# Nanobody substitutions against a RelE family toxin

The target was a type II toxin-antitoxin system RelE family toxin from Planococcaceae.

Target sequence: MLKILLDKQPRKFLQKQEKSVQLRIYNALQGLKEIPPVGDIRKMQGRQDSYRLRVGTYRAIYTIDYVSETVHILTIDNRGSIY

Starting nanobody, numbered sequentially along the chain: QVQLVESGGGLVQAGDSLRLACAASGITVDDYLMGWFRQAPGKEREYIARITANLDITYYADSVKGRYTISRDNAKNTAYLQMNSLKPEDTANYYCAALKDDFGDFGSSSDEYWGQGTQVTVSS

Here is the predicted structure of the unmutated complex.
Amino acid sequence: MLKILLDKQPRKFLQKQEKSVQLRIYNALQGLKEIPPVGDIRKMQGRQDSYRLRVGTYRAIYTIDYVSETVHILTIDNRGSIY
Amino acid sequence: QVQLVESGGGLVQAGDSLRLACAASGITVDDYLMGWFRQAPGKEREYIARITANLDITYYADSVKGRYTISRDNAKNTAYLQMNSLKPEDTANYYCAALKDDFGDFGSSSDEYWGQGTQVTVSS
């Protein structure tokens, strides 16, 4: 099974969320460890092994490194957020 | 080099409590999935508890749920297993394990580090 490593932004994002949101995203990320991955996933244009996972109103952008057998979670945000 | 050293085991009576400690060197417990396993004589190793690196999300096997609590102390670089209401069937060699996987689980990787174990014996 693949490992999951979070970058700084997703770590900080999740730490600020209520427990129920943390658990929902945690459980959804388990699907990315499967071959083939399970979840609401879309491949991103123009980059090898870059993907988006949707979890309700949240989305996670991730990459897969098959050499290290690792899913790197690059960002997590809430699609309804104003920036 | 990575080392995990368990302590706190011993002989106790049914109904007693014990706290096991897993002191780590060569890794930072805050960055690792930390877990506890046990193996009774003649039985397969049982996965009993773990705590994730980032959010302290816990898992407990049904056999220990409600009686055991996993935690860590980052300042001491140590993981703990608080065991309450011990029963003779909890008698086993208890092992600490560590894995660099923020939202992972044990059993899927060769990167797991393991302690040597500490014996817990619960008499009637």

Every statement about binding here comes from evaluating predicted structures, and nothing was measured.

## D102H and D111Y

The first candidate combined D102H and D111Y in CDR3, and predicted binding was weaker than for the starting design, which remained the reference. The nanobody's Asp102 had paired backbone to backbone with target Ile4 and formed a salt bridge with Arg11, while Asp111 bridged to target Lys3. Both negative charges were removed and no reliable pose emerged, so this candidate alone could not show which substitution mattered.

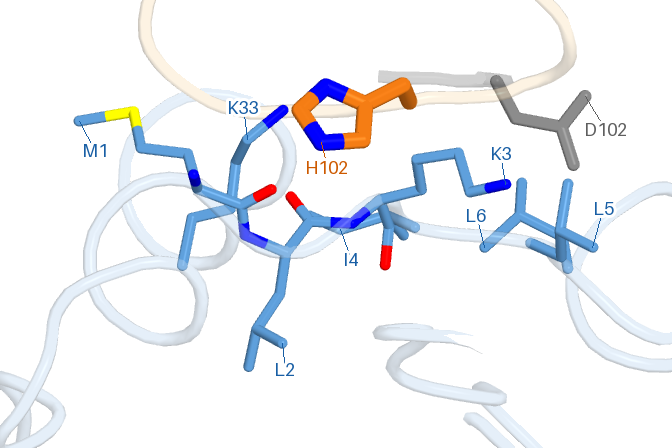
D102H overlaid on the reference pose near target Ile4, Leu5 and Leu6, with the old side chain gray, the new one orange and target residues blue. These views use one predicted model apiece and draw its polar contacts as dashes; the description keeps to bonds found in a majority of the models.

## S108W

S108W, also in CDR3, was predicted to weaken binding. Serine had rested against the target's terminal Met1. Tryptophan might have been too bulky there, though its placement was uncertain.

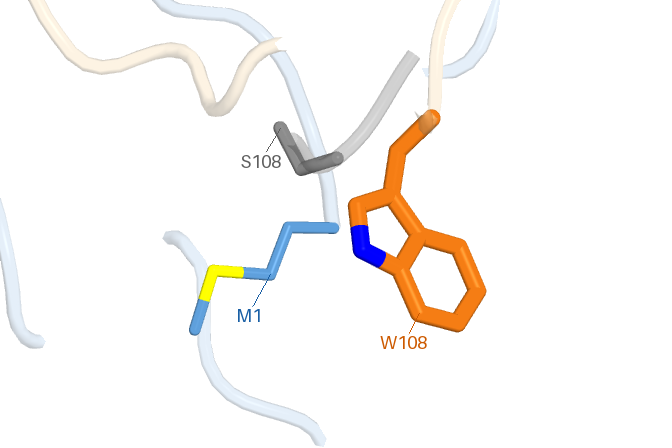
S108W overlaid on the reference pose beside target Met1.

## L55E

With L55E in CDR2, computed binding went down. Leucine had nestled against Leu14, Gln15 and Gln22 in the target's helical region. The candidate had no dependable pose, but burying a charge beside Leu14 would plausibly be costly.

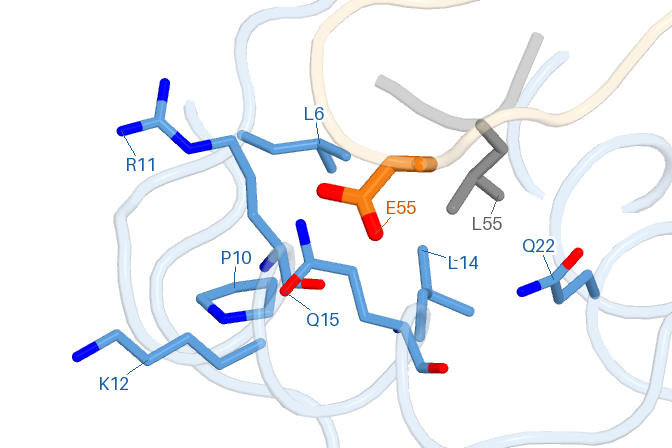
L55E with target Leu14, Gln15 and Gln22.

## D111Y

On its own, D111Y left predicted binding about unchanged, and the reference stayed. The salt bridge to target Lys3 disappeared, and tyrosine found no lasting contact. That bridge therefore seemed dispensable, pointing to D102H as the likelier problem in the first candidate.

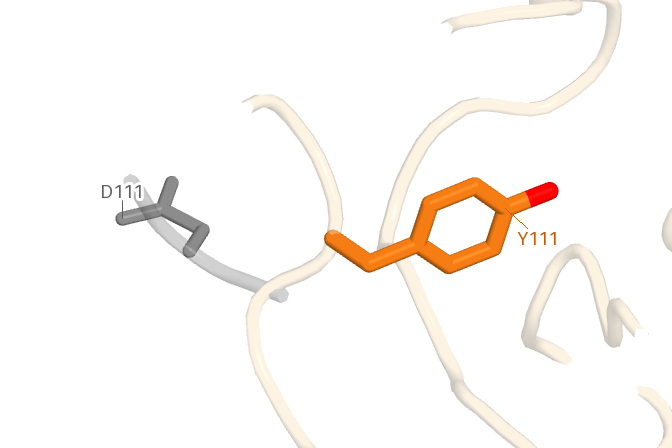
D111Y with the reference nanobody overlaid on the candidate's pose and no target residue near enough to draw.

## F103W

The predicted effect of F103W in CDR3 was negative. Phenylalanine had occupied a hydrophobic patch formed by target Ile4, Leu6, Leu14, Tyr26 and Leu29. The candidate could not be placed reliably, perhaps because the larger indole ring did not fit.

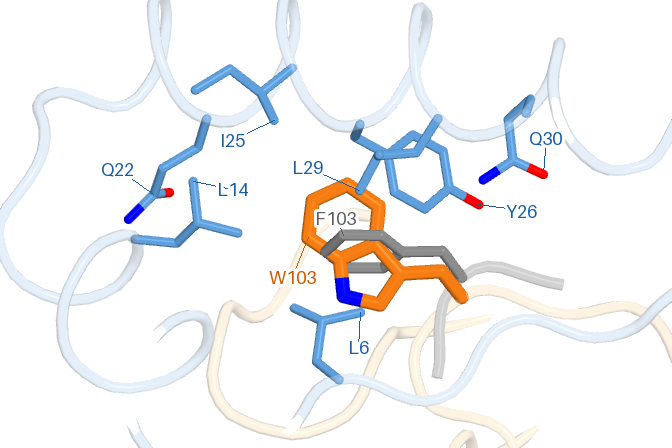
F103W among target Leu6, Leu14, Tyr26 and Leu29.

## F103L and D111N

Together, F103L and D111N made little difference to computed binding and were not kept. Leucine retained contact with target Ile4, Leu6 and Tyr26, along with the backbone hydrogen bond to Gln30, but no longer reached Leu14 or Leu29. Asn111 lost the Lys3 salt bridge. The hydrophobic patch apparently did not require an aromatic ring.

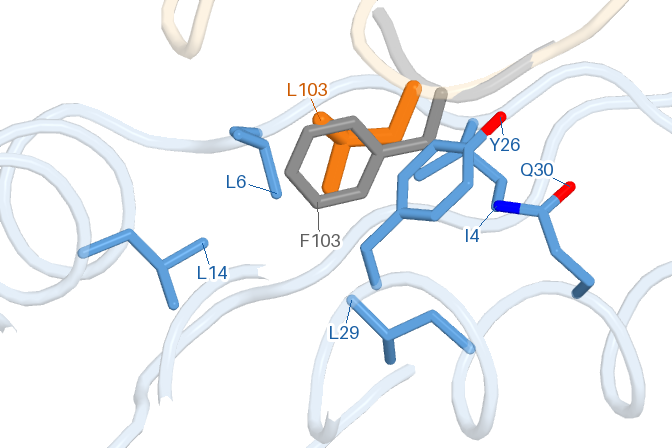
F103L with target Ile4, Leu6, Tyr26 and Gln30.

## D111E

Predicted binding was weaker with D111E. Glutamate preserved the charge that had paired with target Lys3, yet the pose became uncertain. Since tyrosine and asparagine had been tolerated without that bridge, the contacts did not explain this result.

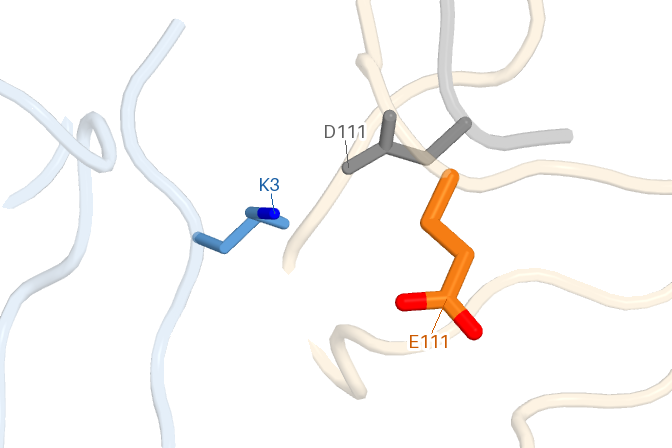
D111E overlaid on the reference pose near target Lys3.

## D101W

Computed binding went down with D101W in CDR3. Aspartate had touched target Lys3, hydrogen-bonded to the Ile4 backbone and formed a salt bridge with Lys33. A large neutral ring probably could not replace these polar interactions, and the model settled on no clear pose.

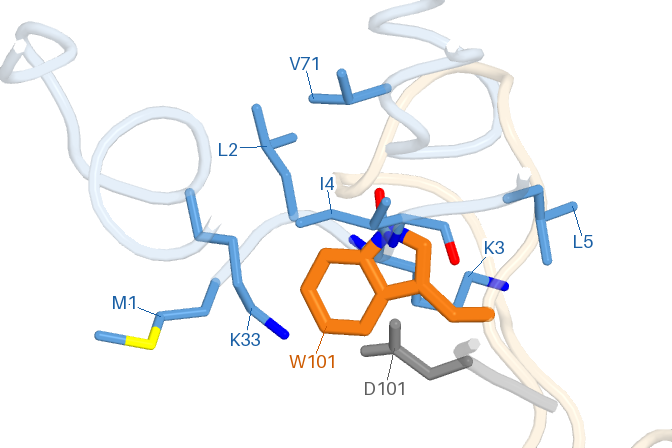
D101W overlaid on the reference pose near target Lys3, Ile4 and Lys33.

## D101Q and G104L

The CDR3 pair D101Q and G104L had a negative predicted effect. Glutamine removed the charge facing target Lys33, while leucine added bulk where glycine had only grazed Tyr26 and Lys33. Either could have caused the unreliable pose.

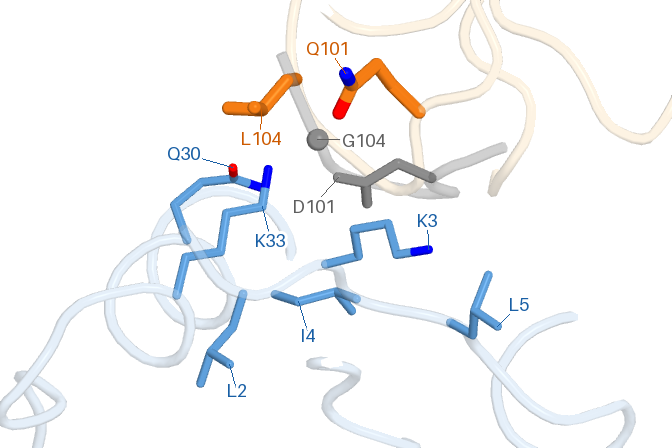
D101Q and G104L near target Lys3, Ile4, Gln30 and Lys33.

## R50L

R50L in CDR2 was predicted to weaken binding. Arginine had hydrogen-bonded to target Tyr26, which a leucine side chain cannot do. That loss may have contributed, although the new arrangement was unresolved.

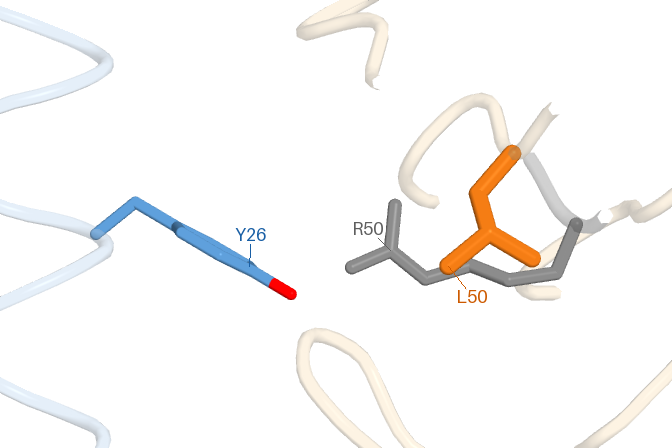
R50L beside target Tyr26.

## D102Y

For D102Y, predicted binding was weaker, and no trustworthy pose was found. Aspartate had lain along target Ile4, Leu5 and Leu6, hydrogen-bonding to that strand and pairing with Arg11. Like histidine earlier, tyrosine put a ring in place of a small acid, which may have disturbed the strand pairing.

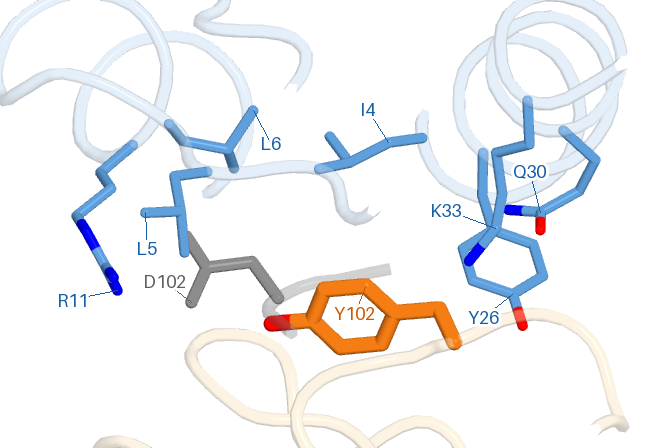
D102Y overlaid on the reference pose near target Ile4, Leu5, Leu6 and Arg11.

## S109W

S109W in CDR3 sent computed binding down. Serine had made no persistent target contact, and the candidate's pose was uncertain, so the contacts offered no explanation.

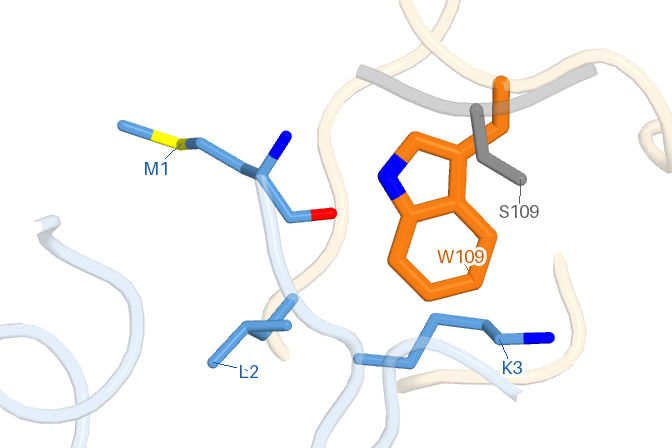
S109W overlaid on the reference pose near target Met1, Leu2 and Lys3.

## I57T

The predicted effect of I57T in CDR2 was negative. Isoleucine had lain against target Leu23 and Tyr26. Smaller and more polar, threonine probably covered that helical surface less well, though no firm pose confirmed this.

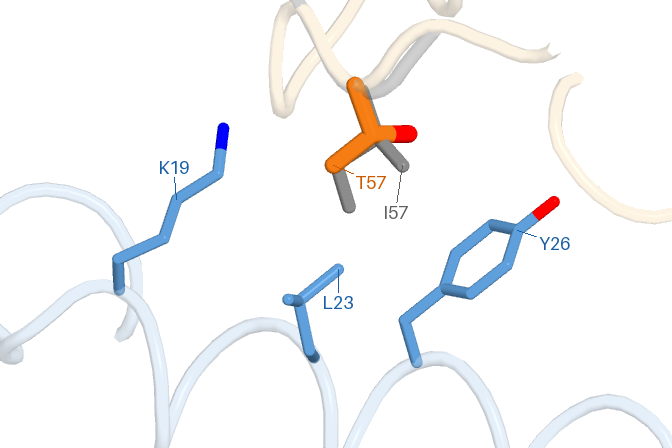
I57T overlaid on the reference pose near target Leu23 and Tyr26.

## I57H

I57H was also predicted to weaken binding, again without a reliable pose. Taken with threonine, the polar histidine ring suggested that target Leu23 and Tyr26 preferred a nonpolar partner.

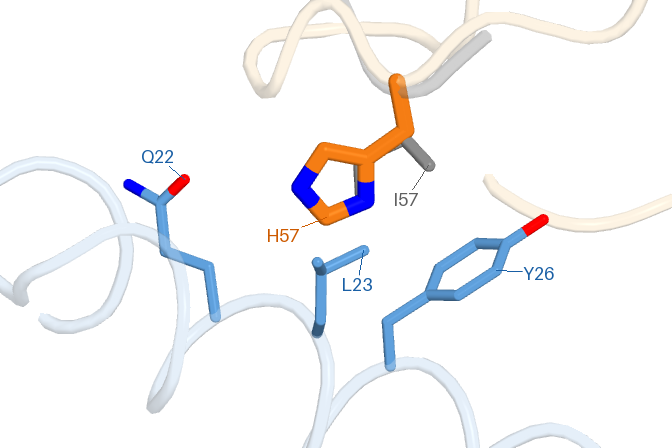
I57H with target Gln22, Leu23 and Tyr26.

## N54F

With N54F in CDR2, computed binding went up, and this candidate became the reference. Asparagine had touched target Leu6 and Arg11 and hydrogen-bonded to Gln15. Phenylalanine gave up the hydrogen bond but lay against all three residues. Its broader nonpolar surface probably more than repaid the loss.

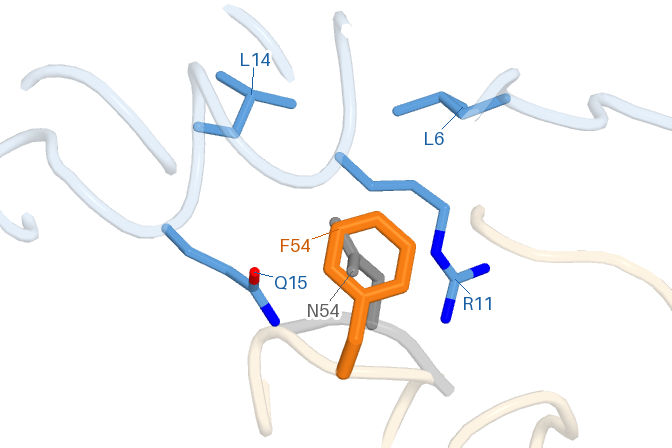
N54F with target Leu6, Arg11 and Gln15.

## G107R and E112I

Adding G107R and E112I in CDR3 made predicted binding stronger, and both joined N54F in the reference. Neither position contacted the target consistently before or after. An indirect effect on loop shape or charge was possible, but the contacts gave no reason, and neither substitution could be credited alone.

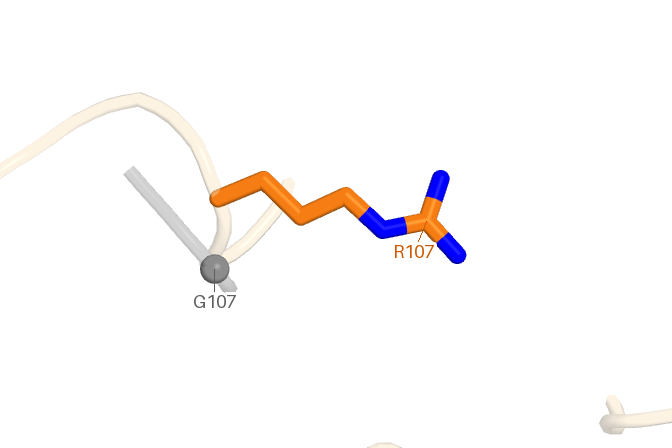
G107R, with no target residue near enough to draw.

## F103I

F103I was predicted to strengthen binding greatly and was carried forward. Isoleucine kept the contacts with target Ile4, Leu6, Tyr26 and Leu29, lost Leu14 and now rested against Gln30. Its backbone hydrogen bond moved from Gln30 to Lys33. Elsewhere, the nanobody's Gly104 gained a backbone hydrogen bond to Tyr26, and Phe54 gained packing against Leu6.

The compact, beta-branched side chain may have let the loop settle more closely. Leucine had brought no such gain, so shape probably mattered, although it had been tested with D111N on an earlier reference.

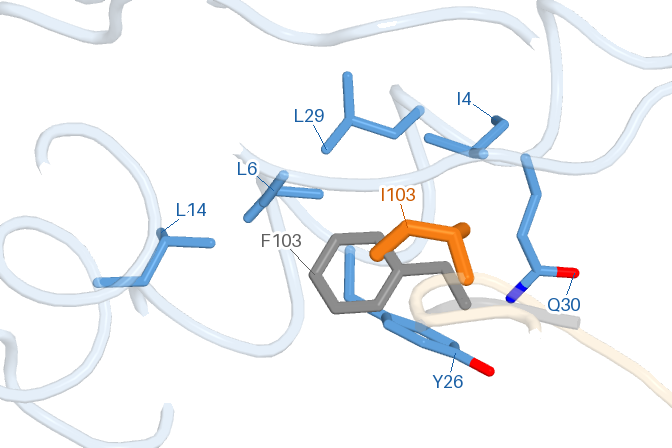
F103I among target Ile4, Leu6, Tyr26, Leu29 and Gln30.

## The resulting design

The best design carried N54F, F103I, G107R and E112I. Its predicted binding was much stronger than that of the starting nanobody, and its interface was modelled with confidence.

Final sequence: QVQLVESGGGLVQAGDSLRLACAASGITVDDYLMGWFRQAPGKEREYIARITAFLDITYYADSVKGRYTISRDNAKNTAYLQMNSLKPEDTANYYCAALKDDIGDFRSSSDIYWGQGTQVTVSS

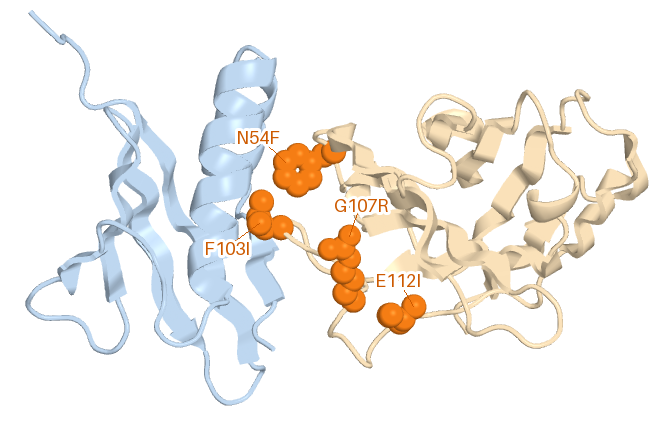
The whole final complex, with the target pale blue, the nanobody pale orange and side chains that differ from the start as orange spheres.

## What the predictions favored

The predictions favored a CDR3 that ran along the target's strand from Lys3 to Leu6. Small acids suited nanobody positions 101 and 102: Asp101 bridged to target Lys33, and Asp102 paired with the strand backbone. In the final model, the salt bridges to target Arg11 came from CDR1 Asp30 and Asp31 instead of Asp102. Position 103 did best with a compact hydrophobic side chain, isoleucine, beside Gly104.

In CDR2, nonpolar side chains were favored: Phe54 against target Leu6, Arg11 and Gln15, Leu55 against Leu14, and Ile57 against Leu23 and Tyr26. Arg50 fared better than leucine, although its hydrogen bond was absent from the final model. Arg107 and Ile112 were supported only as a pair, and the salt bridge from Asp111 appeared optional.

The predictions argued against tryptophan at 101, 103, 108 or 109, rings at 102, glutamate at 55 or 111, and polar replacements at 57.